The target is the transcriptional regulator CynR, from Pseudomonadota.

Target sequence: MLLRHIRYFLAVAEQRSFTRAADALHVSQPTLSQQVRQLEETLGVQLFDRSGRAVQLTEFGEVYARHARAALHELDTGQRALHDVADLGSGSLRLAMMPTFAAYLSGSLIDAFHAEYPNVALTIDAMPQERIEALLADDRLDAGFAFVPSRAPDIDALPLWDEPLALVTGRTHRLARRRRALTPAQLGG

Starting binder sequence: SDLEIEVKIEFDENGRIEIVTMTFTDEDGNVSTAVLRNGRAVRQSRRDGRSRRDITVYFLAKRADS

Computed backbone of the complex, before any changes:
Amino acid sequence: MLLRHIRYFLAVAEQRSFTRAADALHVSQPTLSQQVRQLEETLGVQLFDRSGRAVQLTEFGEVYARHARAALHELDTGQRALHDVADLGSGSLRLAMMPTFAAYLSGSLIDAFHAEYPNVALTIDAMPQERIEALLADDRLDAGFAFVPSRAPDIDALPLWDEPLALVTGRTHRLARRRRALTPAQLGG
Amino acid sequence: SDLEIEVKIEFDENGRIEIVTMTFTDEDGNVSTAVLRNGRAVRQSRRDGRSRRDITVYFLAKRADS
Repeated sequence: MLLRHIRYFLAVAEQRSFTRAADALHVSQPTLSQQVRQLEETLGVQLFDRSGRAVQLTEFGEVYARHARAALHELDTGQRALHDVADLGSGSLRLAMMPTFAAYLSGSLIDAFHAEYPNVALTIDAMPQERIEALLADDRLDAGFAFVPSRAPDIDALPLWDEPLALVTGRTHRLARRRRALTPAQLGG
Repeated sequence: SDLEIEVKIEFDENGRIEIVTMTFTDEDGNVSTAVLRNGRAVRQSRRDGRSRRDITVYFLAKRADS
């Protein structure tokens, strides 16, 4: 059983389609289907119910997917730790936020992390909330900041603070064109 | 719109990030805390005074029990 078989299985589970999963993985659909069948044969169970028009996980598929996701997350965590072993008290943190407040919030976050943890690699990307949620579910981000509670079953949305609507919709766009993180004083003027 | 941000990172014995705590204090003194443990959300309640609301900022993270 190869790690690739598990990754292919999870891609089909996420896309609910062998064709879309094959496109996302840049492999042929026949190859993807064969690799998933090999995993099912190795495990001695069917992970997908193919009897209907839509591809669905079986009860066995739901159980295995939960454990497979956790296993891949742990392997990814271990790989990140290897990159940080040479410098104890280091690591990486992958954050994302909506573009509307990235210009004023990202600078404050960078400053706060850098002041205490200069050896932590902080990544902050701007993207729409739907993409933040997708990348969180796929363990490609650690956290995000957005304006709407998530309805995704695997994502918690915790309210933090309130922003004035004018700062979010108008003035933030003018400040965002400067590209650099701004000091908080810039937002008050 | 002065938002004070404090961060605290706790590392495990292998040097991996185990806990990240971010504390946000708005200009009215309201405090909110977001916590990640091993890349998963730990639920934290917002410390309340009254917030002046126009739009709420949410912290999004993968749920620990999924």

All structures and binding outcomes here are a model's predictions, and none has been measured.

Problem. Binder Arg63 forms a salt bridge with target Asp156 and hydrogen bonds to the backbone of Pro153, Asp154 and Ile155. What does R63H do to the starting design, the first reference?

Solution. The mutant is expected to be an equally strong binder, so the reference stays. His63 keeps the backbone bond to Asp154 and hydrogen bonds to Asp156, which may be enough to replace arginine.

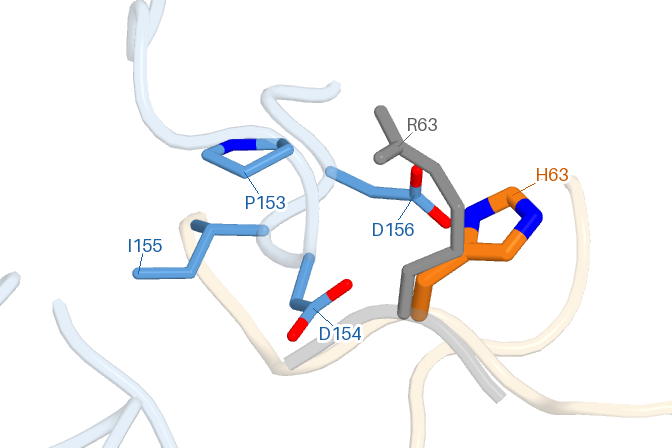
R63H beside target Asp154 and Asp156, with the old side chain gray, the new one orange and target residues blue. Throughout, dashed lines are the polar contacts of just the one model drawn; some don't hold up in repeat predictions, and the text doesn't count them.

Problem. Binder Leu60 packs against target Gln129, Gly144, Ala146 and Ala157, and pairs its backbone with Gly144. How does L60A fare?

Solution. Expected strength is about the same, and the mutation is not kept. Ala60 retains only the backbone bond, suggesting that leucine's packing contributes little.

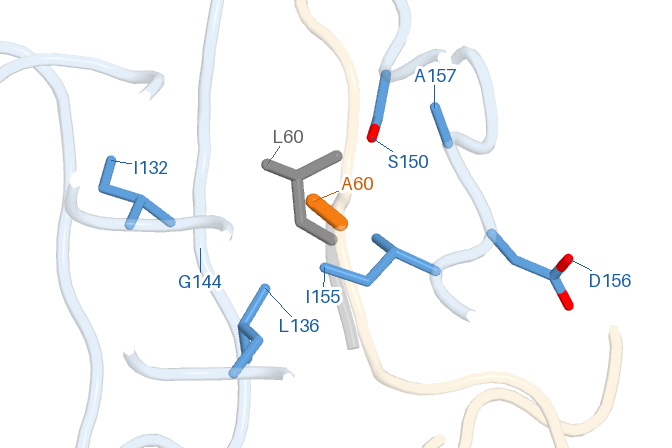
L60A with target Leu136, Gly144 and Ala157.

Problem. Binder Phe24 rests on target Phe145, Leu160 and Trp161. What follows from F24R?

Solution. This is expected to be a weaker binder and is dropped. Arg24 still touches Trp161 and gains a salt bridge to target Glu163, but leaves Phe145 and Leu160. The charge pair probably cannot repay the lost hydrophobic packing.

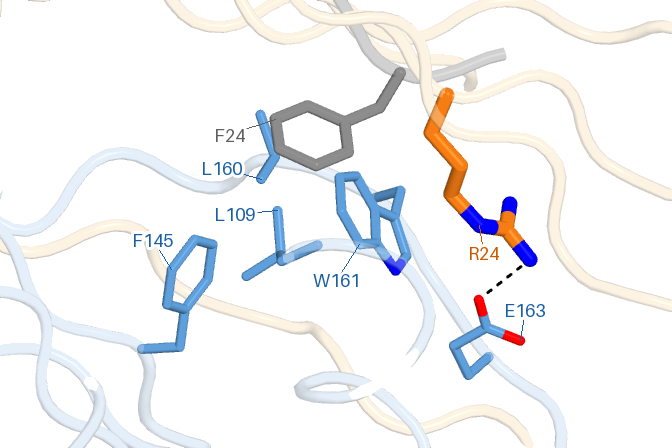
F24R with target Phe145, Leu160, Trp161 and Glu163.

Problem. Binder Ala34 grazes target Leu160, while binder Ile55 packs on target Phe147 and Glu163 and shares a backbone bond with the latter. What is the effect of A34G/I55Y?

Solution. No real change in binding is expected, so the reference stands. Gly34 remains marginal. Tyr55 keeps Phe147 and the backbone bond and reaches target Leu165 and Val168, apparently without net benefit.

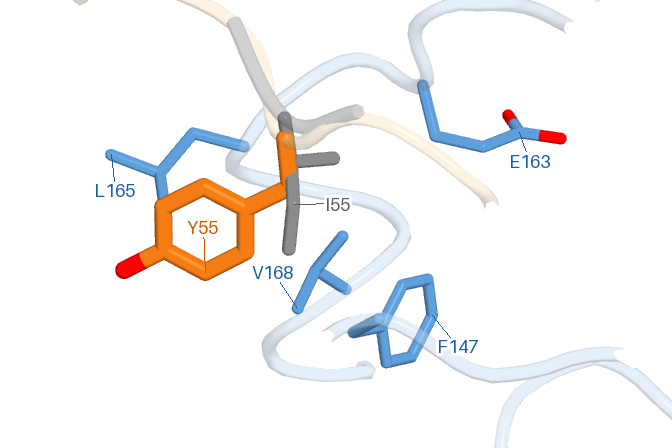
I55Y with target Phe147, Glu163, Leu165 and Val168.

Problem. Binder Ile17 lies against target Gly91 and Val120, and binder Met22 against target Phe113. How does I17N/M22L compare?

Solution. The pair is expected to give a far weaker binder and is discarded. The model cannot place it reliably, so its contacts are unknown. Polar asparagine may suit the Val120 surface poorly, or branched leucine may fit worse than flexible methionine; this trial cannot separate them.

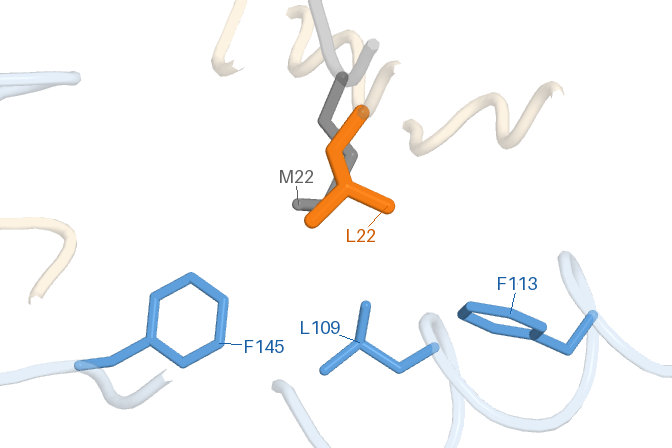
M22L with target Leu109, Phe113 and Phe145.

Problem. Binder Asp2 has no lasting contact with the target, and binder Gly15 only brushes target Ser90. What comes of D2A/G15F?

Solution. The reference remains, since binding is expected to be similar. Ala2 stays clear of the target and Phe15 merely skims its Gly89 and Ser90. Both loop positions seem too peripheral to matter much.

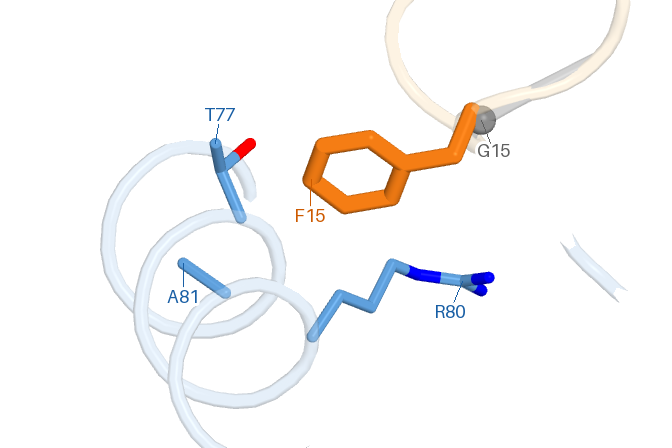
G15F with target Thr77, Arg80 and Ala81, the old binder laid onto the new pose.

Problem. Binder Ala61 pairs its backbone with target Asp156. Binder Lys62 packs on target Ala137, bonds to its backbone and forms a salt bridge with target Asp139. What happens with A61E/K62E?

Solution. A weaker binder is expected, and neither mutation is kept. Glu61 sits near the like-charged Asp156, Glu62 loses steady contact, and the pose shifts. Binder Arg40 also loses its bridge to Asp139. Adding negative charge beside these aspartates is the likely cause.

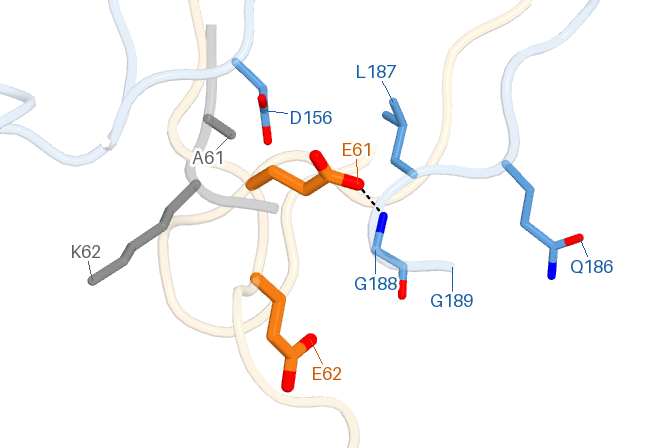
A61E/K62E with target Asp156 and Gln186 to Gly189, the old binder laid onto the new pose.

Problem. Binder Ile55 touches target Phe147 and Glu163, while binder Thr56 packs on target Pro159 and hydrogen bonds to Asp162. Where does I55R/T56P lead?

Solution. This is expected to be a stronger binder and becomes the reference. Arg55 keeps the backbone bond to Glu163 and packs on target Val168, while Pro56 touches the target only lightly. The contacts do not explain the gain. Arginine may suit the acidic surroundings, or proline may stiffen the chain, but neither is tested alone.

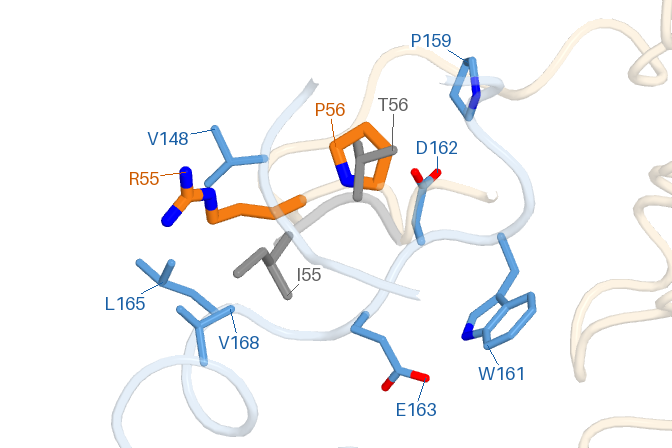
I55R/T56P with target Pro159, Asp162, Glu163 and Val168.

Problem. Binder Leu36 packs on target Asp142, and binder Leu60 sits among target Gln129, Gly144, Ala146 and Ala157. What does L36V/L60D do?

Solution. It is rejected as a design expected to be a far weaker binder. Val36 still meets Asp142, but the pose shifts and Asp60 loses the Gly144 backbone bond, ending up loosely near target Trp161 and Glu163. Since alanine is tolerated at 60, the cost of burying a charge is a likelier reason than lost bulk, though L36V may contribute.

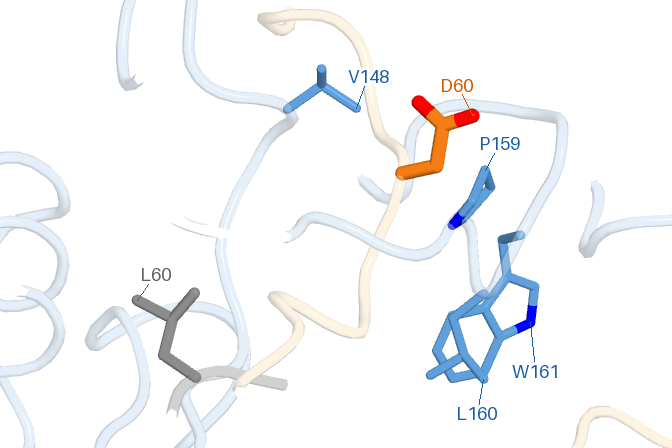
L60D with target Val148, Pro159, Leu160 and Trp161, the old binder laid onto the new pose.

Problem. Binder Phe11 contacts target Gly89 and Tyr117, and binder Gln44 contacts target Leu158. How does F11M/Q44N fare?

Solution. An equally strong binder is expected, leaving the reference in place. Met11 keeps only Gly89, and the shorter Asn44 has no steady partner. The lost contacts appear dispensable.

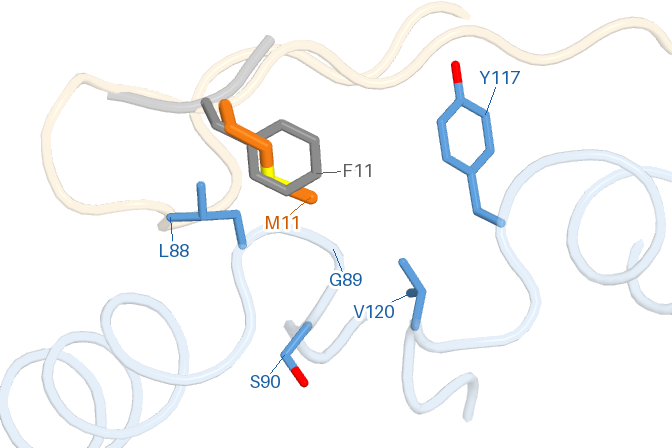
F11M with target Gly89, Tyr117 and Val120.

Problem. Binder Asp54, in a loop, lies against target Glu163 and Pro164. What is the effect of D54G?

Solution. The mutant is expected to be a stronger binder, and it takes over as the reference. Gly54 hardly touches Glu163, while binder Phe11 picks up target Val120. Removing a negative charge near target Asp162 and Glu163 plausibly eases repulsion, and glycine may also let the loop bend more comfortably.

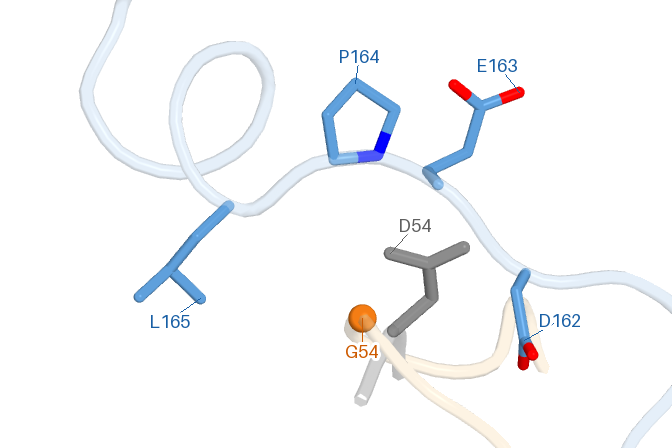
D54G with target Asp162, Glu163 and Pro164.

Problem. Binder Phe24 covers target Phe145, Leu160 and Trp161, and binder Arg52 lies against target Asp162. How does F24L/R52Y compare?

Solution. Expect a weaker binder; the reference is unchanged. Leu24 reaches only Leu160, and Tyr52 scarcely meets Asp162. Losing the aromatic contacts, the positive charge beside an aspartate, or both could be responsible.

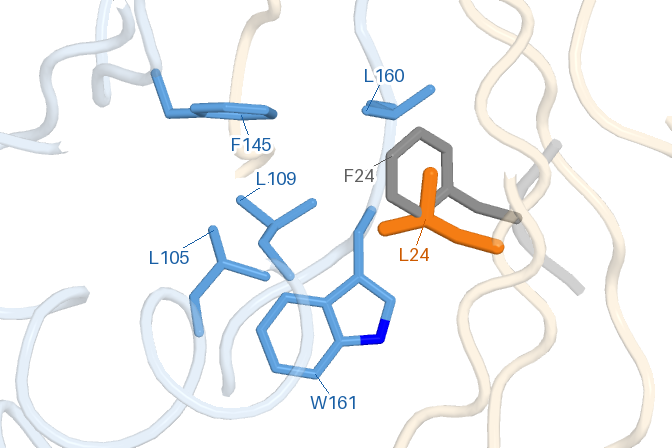
F24L with target Phe145, Leu160 and Trp161.

Problem. Binder Val20 packs on target Leu93 and Phe113, and binder Met22 also meets Phe113. What follows from V20P/M22V?

Solution. These mutations are expected to make a weaker binder and are set aside. Val22 still touches Phe113, but Pro20 keeps only Leu93. Proline lacks a backbone NH and may distort this strand. Position 22 may also prefer methionine, as both trials replacing it fare worse, though neither isolates it.

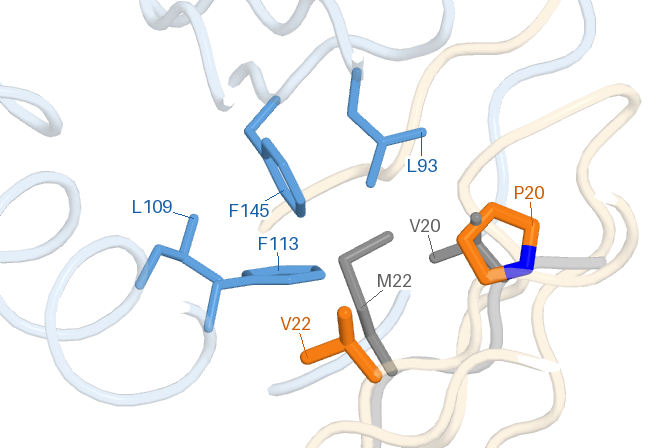
V20P/M22V with target Leu93, Leu109, Phe113 and Phe145.

Problem. Binder Leu3 packs against target Trp161. What does L3I do?

Solution. Binding is expected to be much the same, and leucine stays. Ile3 meets the same tryptophan, which seems to accept either hydrophobic shape.

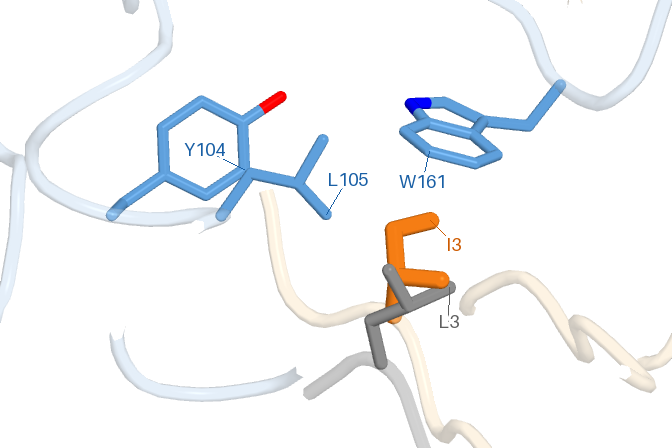
L3I with target Tyr104, Leu105 and Trp161.

Problem. Binder Arg16 touches target Ala81 and Val85, and binder Phe24 sits on target Phe145, Leu160 and Trp161. What comes of R16L/F24W?

Solution. The result is expected to be a weaker binder and is not adopted. Leu16 keeps only Ala81. Trp24 retains all three partners, but binder Val57 loses target Phe147. The larger ring may crowd the neighboring strand, although R16L could equally be the cause.

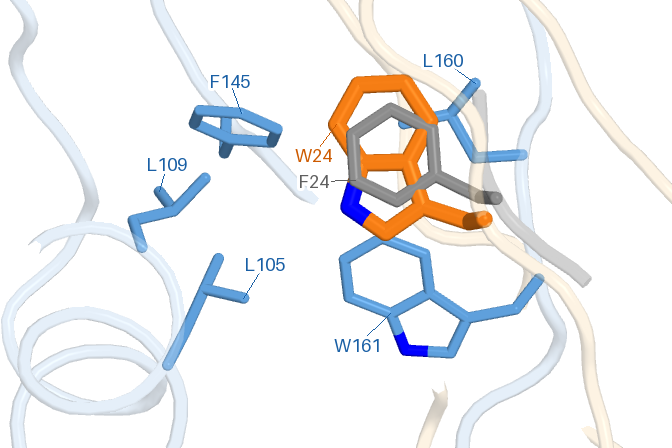
F24W with target Phe145, Leu160 and Trp161.

Problem. Binder Ser32 packs on target Leu160 and hydrogen bonds to its backbone, while binder Ala41 grazes target Asp156. How does S32A/A41L fare?

Solution. A stronger binder is expected, making this the new reference. Ala32 gives up the hydrogen bond but keeps the packing, and Leu41 remains marginal. Elsewhere, binder Asp26 gains contact with target Trp161, and binder Asn38 bonds to target Arg80. Alanine may suit the hydrophobic Leu160 better, or leucine may steady the binder's sheet; the credit cannot be divided.

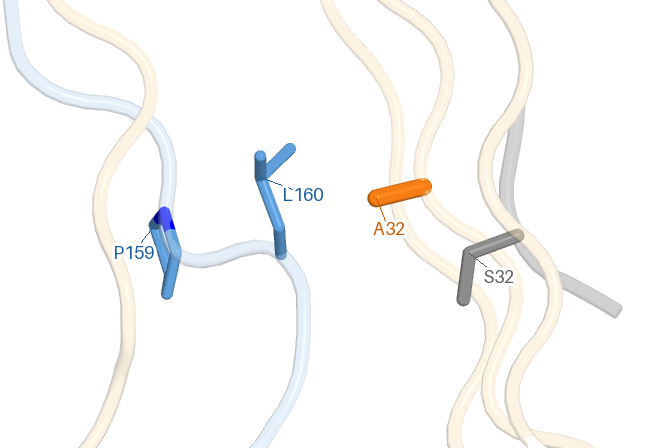
S32A with target Pro159 and Leu160.

Problem. Binder Ala34 lightly touches target Leu158. What is the effect of A34L?

Solution. Alanine stays, because the mutant is expected to be a weaker binder. Leu34 packs on Leu158, but binder Arg46 loses its packing on target Pro159 and binder Asn38 its bond to target Arg80. With glycine tolerated here in an earlier pair, crowding by the larger side chain is a reasonable inference.

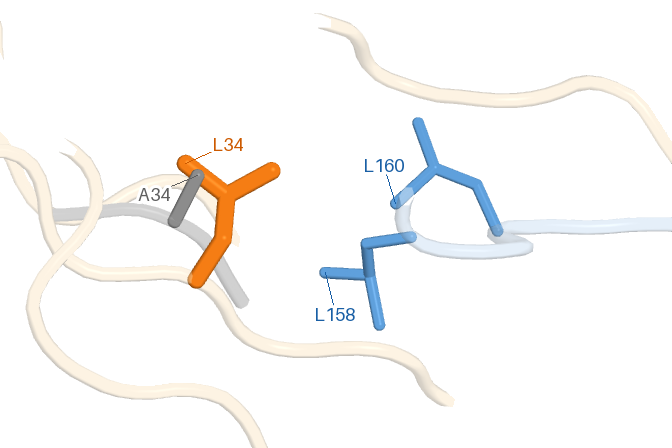
A34L with target Leu158 and Leu160.

Problem. Binder Leu3 still rests on target Trp161. What does L3I do in the current reference?

Solution. It is expected to be an equally strong binder, so the reference holds. Ile3 keeps the Trp161 contact. Binder Asn38 loses its bond to target Arg80 here too, which suggests that this bond matters little.

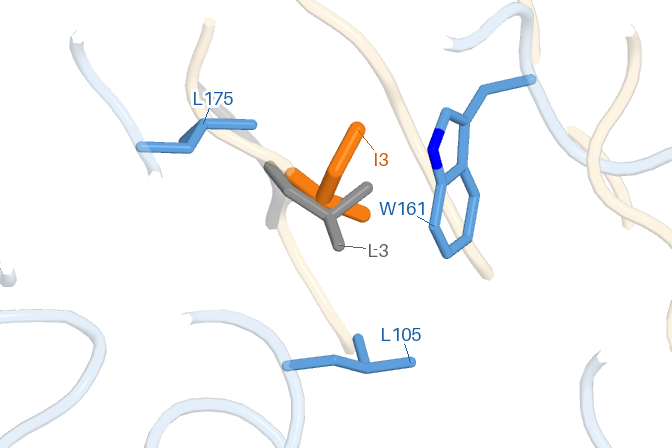
L3I with target Leu105, Trp161 and Leu175.

The best design carries S32A/A41L/D54G/I55R/T56P. It has a confidently predicted interface and is expected to be a far stronger binder than the starting design.

Final binder sequence: SDLEIEVKIEFDENGRIEIVTMTFTDEDGNVATAVLRNGRLVRQSRRDGRSRRGRPVYFLAKRADS

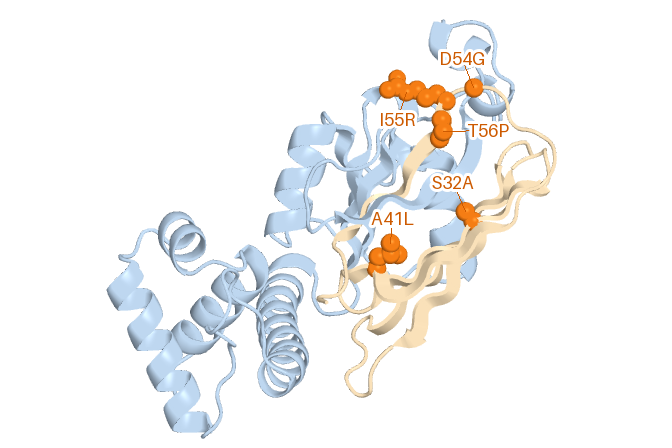
The final complex, with the target pale blue, the binder pale orange and side chains that differ from the start as orange spheres.

The predictions favor a binder whose strand from Arg55 to Lys62 pairs with the target's backbone on both sides, along Gly144 to Ala146 and Asp156 to Glu163. Binder Val57, Tyr58 and Phe59 supply hydrophobic packing there, although no trial varies them. Position 60 accepts leucine or alanine, while aspartate appears risky.

A hydrophobic face completes the modelled interface. Binder Ile5, Val7, Ile9, Ile17, Val20 and Met22 cover the target surface around Leu93, Leu109, Phe113, Tyr117 and Val120. Against target Phe145, Leu160 and Trp161, phenylalanine is the best residue tried at binder position 24, though only arginine is compared with it alone. Small side chains are favored at binder positions 32 and 34, whereas 3 and 11 tolerate other hydrophobic residues.

Near target Asp139, Asp156, Asp162 and Glu163, the predictions favor positive or neutral binder residues: lysine at 62, arginine or histidine at 63, glycine at 54, and arginine at 55 together with proline at 56. They argue against acidic residues beside these carboxylates, charges in the hydrophobic patches and bulk at 34, and, less certainly, against asparagine at 17, proline at 20 or replacing Met22.